Researcher: The target is an HTH MarR-type domain-containing protein from the Brucella/Ochrobactrum group: MTDIDYQVLAEWRYRSRRFMSFSATAAEAEGLPPQQHQALLAIKASGPDKLMTVSTLAERLVVAPHTATELTGRLVAAGLVARVVDLADRRRHTLELTIEAEHILERLSPVHLAEIRELAPKFIDVLIKLNKMANEPE

The starting nanobody is: QVQLVESGGGLVQAGGSLRLSCVVSGSFSRMLQMGWYRQAPGKQRELVAAINDRGSTYYVDSVKGRFTISKDNAKKTVYLQMNSLKPEDTADYFCNLLFIEGIILRVWGQGTQVTVSS

Structure prediction before any mutation:
Amino acid sequence: MTDIDYQVLAEWRYRSRRFMSFSATAAEAEGLPPQQHQALLAIKASGPDKLMTVSTLAERLVVAPHTATELTGRLVAAGLVARVVDLADRRRHTLELTIEAEHILERLSPVHLAEIRELAPKFIDVLIKLNKMANEPE
Amino acid sequence: QVQLVESGGGLVQAGGSLRLSCVVSGSFSRMLQMGWYRQAPGKQRELVAAINDRGSTYYVDSVKGRFTISKDNAKKTVYLQMNSLKPEDTADYFCNLLFIEGIILRVWGQGTQVTVSS
């Protein structure tokens, strides 16, 4: 490990933290805890044709199963998610967004995309350096 | 058994209008939400408009001001009025119902094709 290797690792972590801090602040301005925002986005991205279960949500958010269960419970209590059973396959409960959650995502997604555009050149620079490290012998 | 039957699709010129209908048959305790989704070839099915049991509505940005969702509880029917149609609105349109019968259940219709020619 060289000093340059440490600098690249630290820069990647810094740029990632900057985006996550922005995202958390934007979600909280809408009254939405950041983890709840991440869950709503994961459910929206799966669409109605894929089965978004609590187990899949845990995987997408990289959290323990009990954490996803508790998060789902809070989202249901907040009126943002419904647990539904497909009439054609009653074995699985899927997660669907309510109209209220759709409106929240409609407000949040453009500001997140705008921030990604602002950060993209710096992220690209770091990713290029990391890709060079991955392709070089140790 | 709860079923959805869509009607009103067809071929229409750009700038024209269509009204889709979704008739619910069968019994259930309470409707929570009905929605219209669409799927263009090669794309994921997307929500177009929805209405819940409180009358609150949602529209995707691309149809705001052009499409109107409404319901008639006496007829157990949901409508999608589509005005100022564009070729990009061409898709299969599916009705979706979330309802309570002990648990929350979801049912889909078979779909109706809307084709908008330029």
């Amino acid at each position: 490990m060289t000093d340059i290797d440490y600098q690249v690792l630290a820069e990647w972590r810094y740029r990632s933290r900057r985006f996550m801090s922005f995202s958390a602040t934007a979600a909280e301005a809408e009254g939405l805890p950041p983890q709840q925002h991440q869950a709503l986005l994961a459910i929206k991205a799966s669409g109605p044709d894929k089965l978004m279960t609590v187990s899949t949500l845990a995987e997408r958010l990289v959290v323990a199963p009990h954490t996803a269960t508790e998060l789902t419970g809070r989202l249901v209590a907040a009126g943002l998610v419904a647990r539904v059973v497909d009439l054609a396959d009653r074995r699985r409960h899927t997660l669907e967004l309510t109209i209220e959650a759709e409106h929240i995502l409609e407000r949040l997604s453009p500001v997140h995309l705008a921030e990604i555009r602002e950060l993209a050149p710096k992220f690209i620079d770091v990713l290029i350096k990391l890709n060079k490290m991955a392709n070089e012998p140790e | 058994q709860v079923q959805l039957v869509e009607s009103g699709g067809g071929l229409v010129q750009a700038g024209g209008s269509l009204r889709l209908s979704c008739v619910v048959s069968g019994s259930f305790s309470r409707m929570l939400q009905m929605g219209w989704y669409r799927q263009a070839p090669g794309k994921q099915r997307e929500l177009v408009a929805a209405i819940n049991d409180r009358g609150s509505t949602y529209y995707v940005d691309s149809v705001k001001g052009r499409f109107t969702i409404s319901k008639d509880n006496a007829k157990k029917t949901v409508y999608l009025q589509m005005n100022s149609l564009k070729p990009e609105d061409t898709a299969d349109y599916f009705c979706n119902l979330l309802f309570i019968e002990g648990i929350i259940l979801r049912v889909w219709g078979q779909g109706t094709q809307v084709t908008v020619s330029s």

Where does it sit?

Modeller: Numbering each chain sequentially, its CDR2 meets the target helix carrying Ile99, Glu102 and His103. CDR3 runs along the target's Val84–Asp86 strand, and the framework reaches the loop at target Pro48 and Asp49. All structures and effects here are predicted, with no binding measured.

Researcher: Characterise the effect of the nanobody substitutions Arg54 to Tyr and Tyr58 to Gln.

Modeller: Strongly unfavourable: predicted binding suffers. Arg54 only grazes target Glu100, but Tyr58 lies against target Ile99, Glu102 and His103, a surface glutamine may cover poorly. The variant has no reliable pose, so its contacts are unknown.

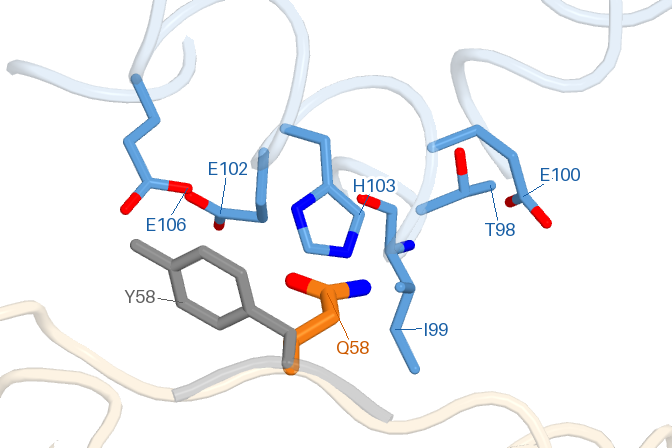
Tyr58 to Gln overlaid on the parent's pose, with the old side chain gray, the new orange, and target residues including Ile99, Glu102 and His103 blue. Dashes in these pictures mark polar contacts in a single prediction; a bond that most other predictions lack is treated as absent in the text.

Researcher: What's the likely effect of Tyr58 to Asp with Ile104 to Val?

Modeller: Likely a large loss in binding, with no dependable pose. Aspartate could be repelled by target Glu102 and Glu106, while valine shortens a side chain resting on target Val84.

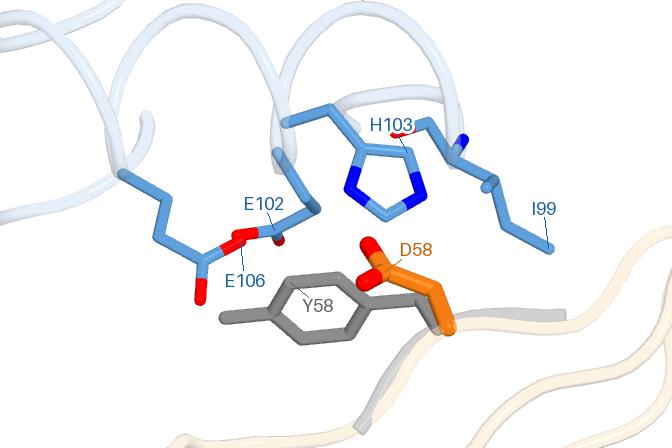
Tyr58 to Asp overlaid on the parent's pose, near target Glu102 and Glu106.

Researcher: Does Asn52 to Tyr with Tyr58 to Arg leave the target bound more firmly than the parent does?

Modeller: No, far less firmly in the prediction, and the placement is uncertain. Arginine might suit the nearby glutamates, but it gives up the ring, and tyrosine could crowd Asn52's spot against target Ile99.

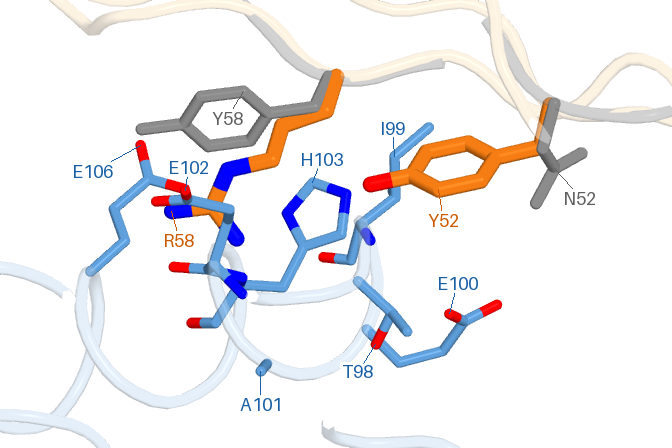
Tyr58 to Arg and Asn52 to Tyr overlaid on the parent's pose, around target Ile99 and His103.

Researcher: How would you characterise Tyr58 to His with Leu98 to Ala?

Modeller: Very unfavourable, with no settled pose predicted. Histidine offers the helix a smaller, more polar ring, and alanine removes most of the side chain touching target Val84. Either could be responsible.

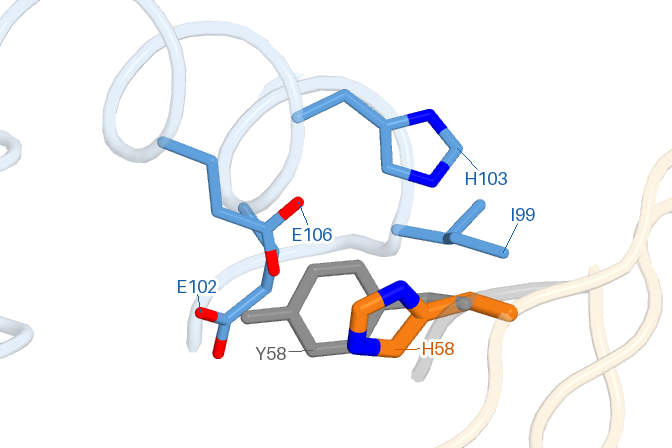
Tyr58 to His beside target Ile99, Glu102 and His103.

Researcher: What's likely with Gln33 to Tyr and Val107 to Tyr?

Modeller: A steep loss in predicted binding. The parent's Gln33 touches target Ile99, and its Val107 touches target Leu87. The rings may be too bulky, though no trustworthy pose shows it.

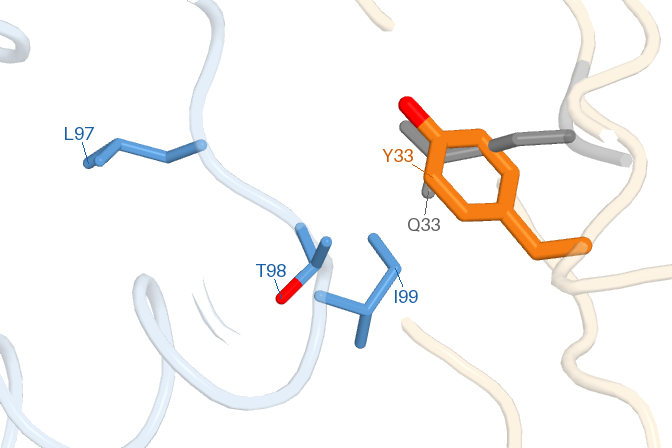
Gln33 to Tyr near target Leu97, Thr98 and Ile99.

Researcher: I'm curious whether Tyr58 to Lys with Ile103 to Val gives a firmer hold.

Modeller: No, the modelled hold is much weaker and the pose unresolved. Lysine lacks a flat face for the helix, and valine may reach target Val85 less well than Ile103. As with arginine, adding positive charge doesn't rescue the pair.

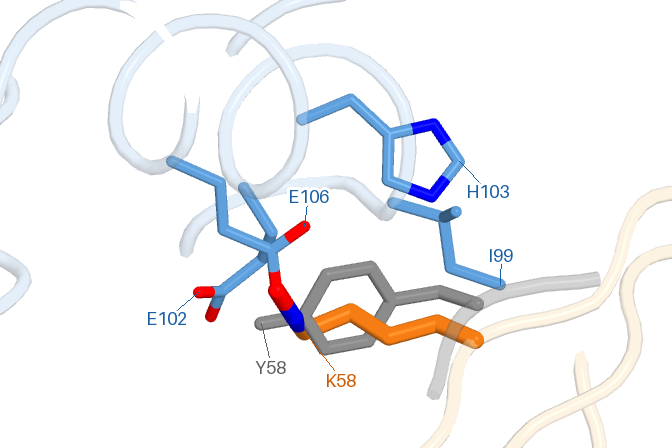
Tyr58 to Lys beside target Glu102, His103 and Glu106.

Researcher: Characterise Gln33 to Glu with Val107 to Asn.

Modeller: Strongly unfavourable for predicted binding, leaving no clear pose. These put a charge beside target Ile99 and an amide beside target Leu87. Such greasy neighbours would probably offer little in return for the water they displace.

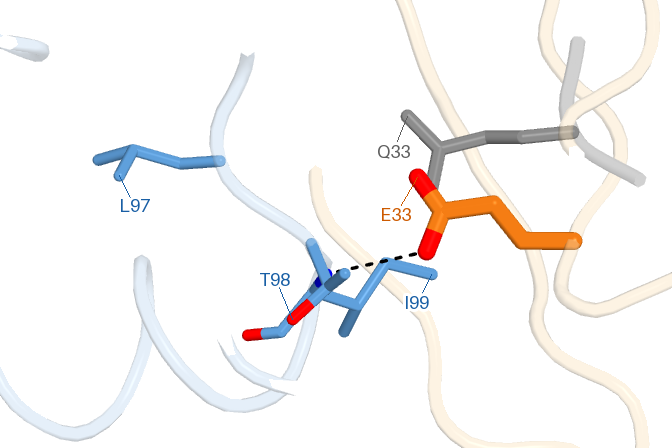
Gln33 to Glu near target Ile99.

Researcher: What's the likely effect of Ile51 to Met with Leu98 to Pro?

Modeller: Likely a major loss, without a credible pose. Ile51 hardly reaches target Ile99, whereas Leu98 leans on target Val84. Proline also restricts the backbone and could distort CDR3.

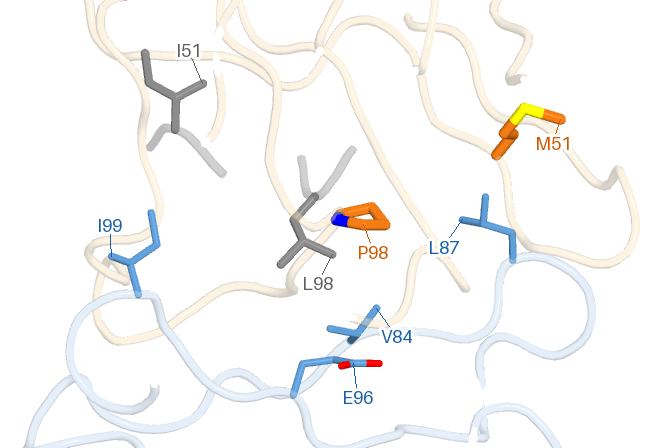
Leu98 to Pro and Ile51 to Met, with target Val84, Glu96 and Ile99.

Researcher: Is the target held more firmly with Gln33 to Val and Tyr58 to Phe?

Modeller: No, far less firmly, and the predicted placement is unreliable. Phenylalanine drops only the hydroxyl, and valine seems a reasonable neighbour for target Ile99. The parent's contacts don't readily explain this one.

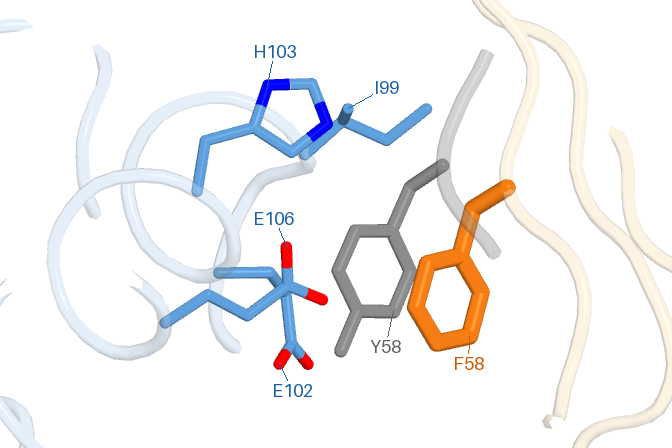
Tyr58 to Phe beside target Ile99, Glu102 and His103.

Researcher: Characterise Asn52 to Ser with Leu98 to Thr.

Modeller: Very unfavourable: modelled binding suffers and no convincing pose emerges. Both side chains shrink, which could loosen their respective contacts with target Ile99 and Val84.

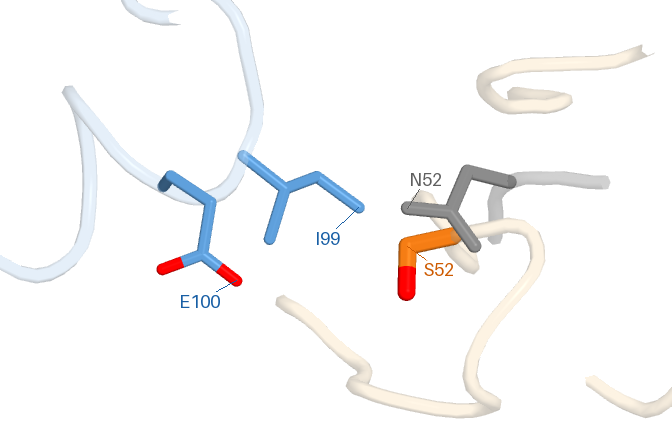
Asn52 to Ser near target Ile99 and Glu100.

Researcher: What would Tyr58 to Ile with Ile104 to Tyr likely do?

Modeller: Cause a large predicted loss, with the pose in doubt. Branched isoleucine may fit the helix worse than a ring. Ile104 sits against target Val84 and hydrogen-bonds backbone to backbone with target Val85, a pairing that extra bulk might disturb.

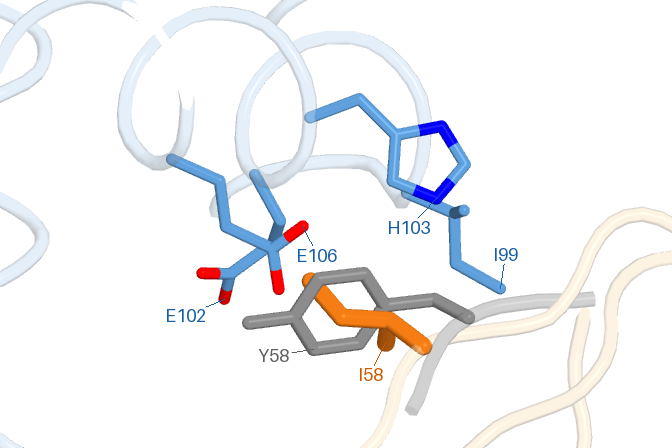
Tyr58 to Ile beside target Ile99, Glu102 and His103.

Researcher: Would Asn52 to Pro with Arg106 to Gly bind more firmly?

Modeller: No, much less firmly by prediction, with no assured placement. Arg106 forms salt bridges with target Asp86 and Glu96, and backbone hydrogen bonds with target Val85 and Leu87. Glycine removes the charge and may loosen that backbone, while proline could bend CDR2 near target Ile99.

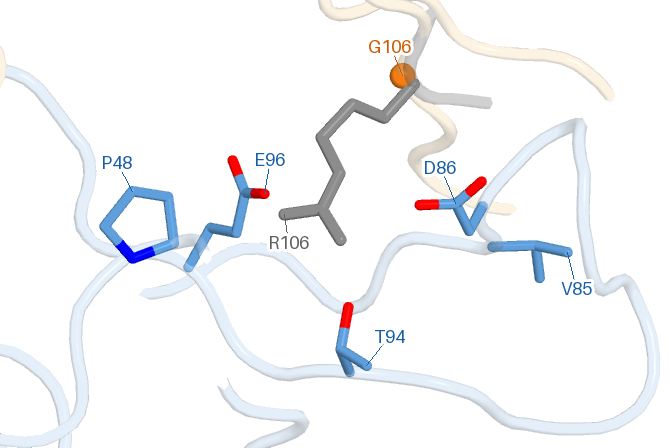
Arg106 to Gly overlaid on the parent's pose, near target Val85, Asp86 and Glu96.

Researcher: Characterise Tyr58 to Gly with Ile104 to Leu.

Modeller: Strongly unfavourable in the model, which finds no secure pose. Glycine leaves no side chain to cover the helix. Leucine stays hydrophobic but presents different branching to target Val84.

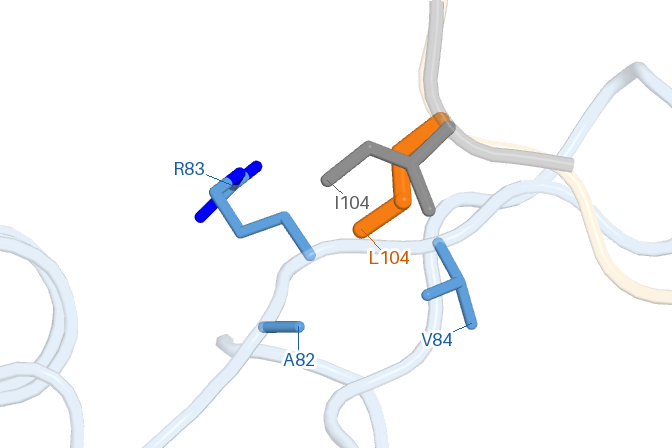
Ile104 to Leu overlaid on the parent's pose, near target Ala82, Arg83 and Val84.

Researcher: What's the likely effect of Tyr58 to Gly with Leu105 to Gln?

Modeller: Likely another large loss, again without a reliable pose. The ring goes, and a polar side chain replaces the leucine on target Val85. Glycine is common to this step and the previous one, which casts suspicion on it without isolating it.

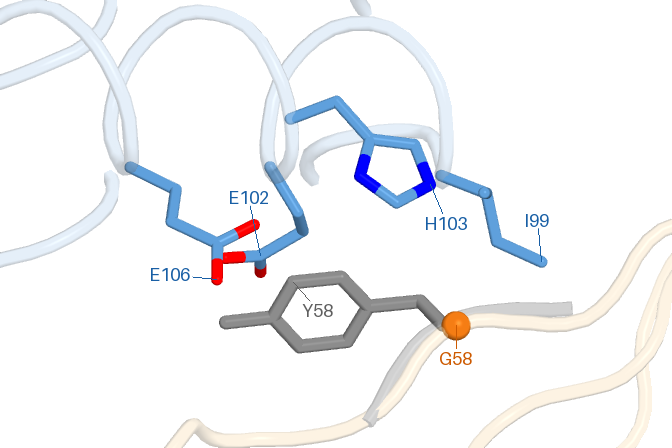
Tyr58 to Gly overlaid on the parent's pose, near target Ile99, Glu102 and His103.

Researcher: Does Glu101 to Asp with Leu105 to Tyr give a firmer hold than the parent's?

Modeller: Yes, the predicted hold is firmer, and this becomes the parent. Leu105 rests on target Val85, while Tyr105 keeps that contact and extends to target Leu87 and Arg90. Nanobody position 101 makes no lasting contact with either side chain. The broad ring is therefore the plausible cause, although the substitutions come together.

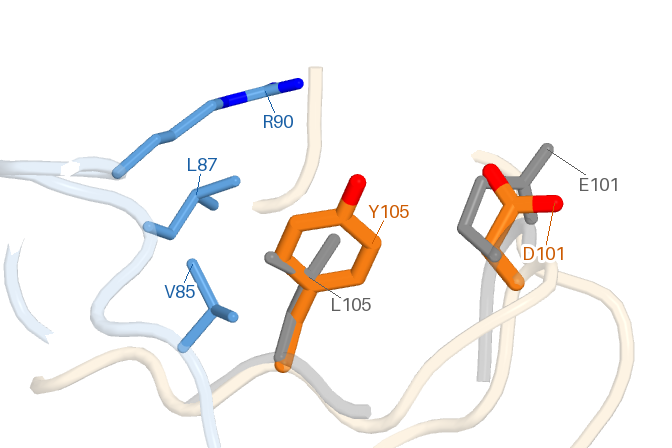
Leu105 to Tyr and Glu101 to Asp, with target Val85, Leu87 and Arg90.

Researcher: Characterise Asn96 to Leu with Ile100 to Val.

Modeller: Favourable: predicted binding improves on the new parent, and both are kept. Neither original residue touches the target steadily. Val100 still doesn't, and Leu96 only brushes target Glu96.

Elsewhere, nanobody Arg54 gains a salt bridge with target Glu100, Tyr58 reaches target Glu106, and Arg106 hydrogen-bonds to the backbone of target Pro48. Nanobody Arg45 loses a backbone hydrogen bond with target Asp49. The benefit may be indirect, perhaps through how CDR3 settles.

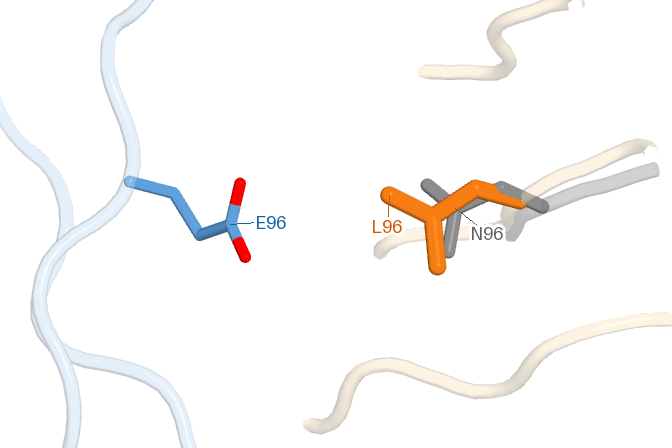
Asn96 to Leu near target Glu96.

Researcher: Which design is best overall?

Modeller: The one combining Asn96 to Leu, Ile100 to Val, Glu101 to Asp and Leu105 to Tyr. It is predicted to bind far better than the start, with a confidently modelled interface: QVQLVESGGGLVQAGGSLRLSCVVSGSFSRMLQMGWYRQAPGKQRELVAAINDRGSTYYVDSVKGRFTISKDNAKKTVYLQMNSLKPEDTADYFCLLLFVDGIIYRVWGQGTQVTVSS

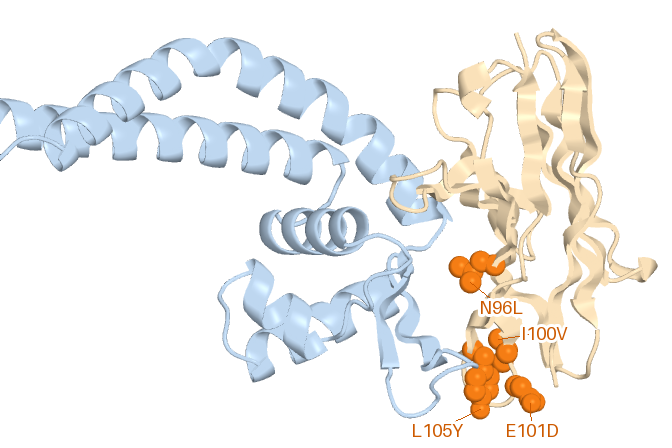
The final complex, with the target pale blue, the nanobody pale orange and the substituted side chains as orange spheres.

Researcher: What does this target want from a binder?

Modeller: On the helix, the predictions favour nanobody Tyr58 spanning target Ile99, Glu102, His103 and Glu106, with Gln33 and Asn52 flanking Ile99. Along the strand, they favour backbone pairing through nanobody Ile104 and Arg106, hydrophobic side chains at 98, 103, 104 and 107, and tyrosine at 105 covering target Val85 and Leu87.

Positive charges meet the target's acids: Arg106 with Asp86 and Glu96, Arg45 with Asp49, Arg54 with Glu100, and Lys64 with Glu106. The framework's Tyr37 and Trp108 rest on target Pro48.

The predictions argue against replacing Tyr58, stripping Arg106, or putting prolines or small polar residues at the hydrophobic contacts. Even conservative swaps appear in pairs that fare badly. Since every step changes two residues, these preferences remain inferences about each position.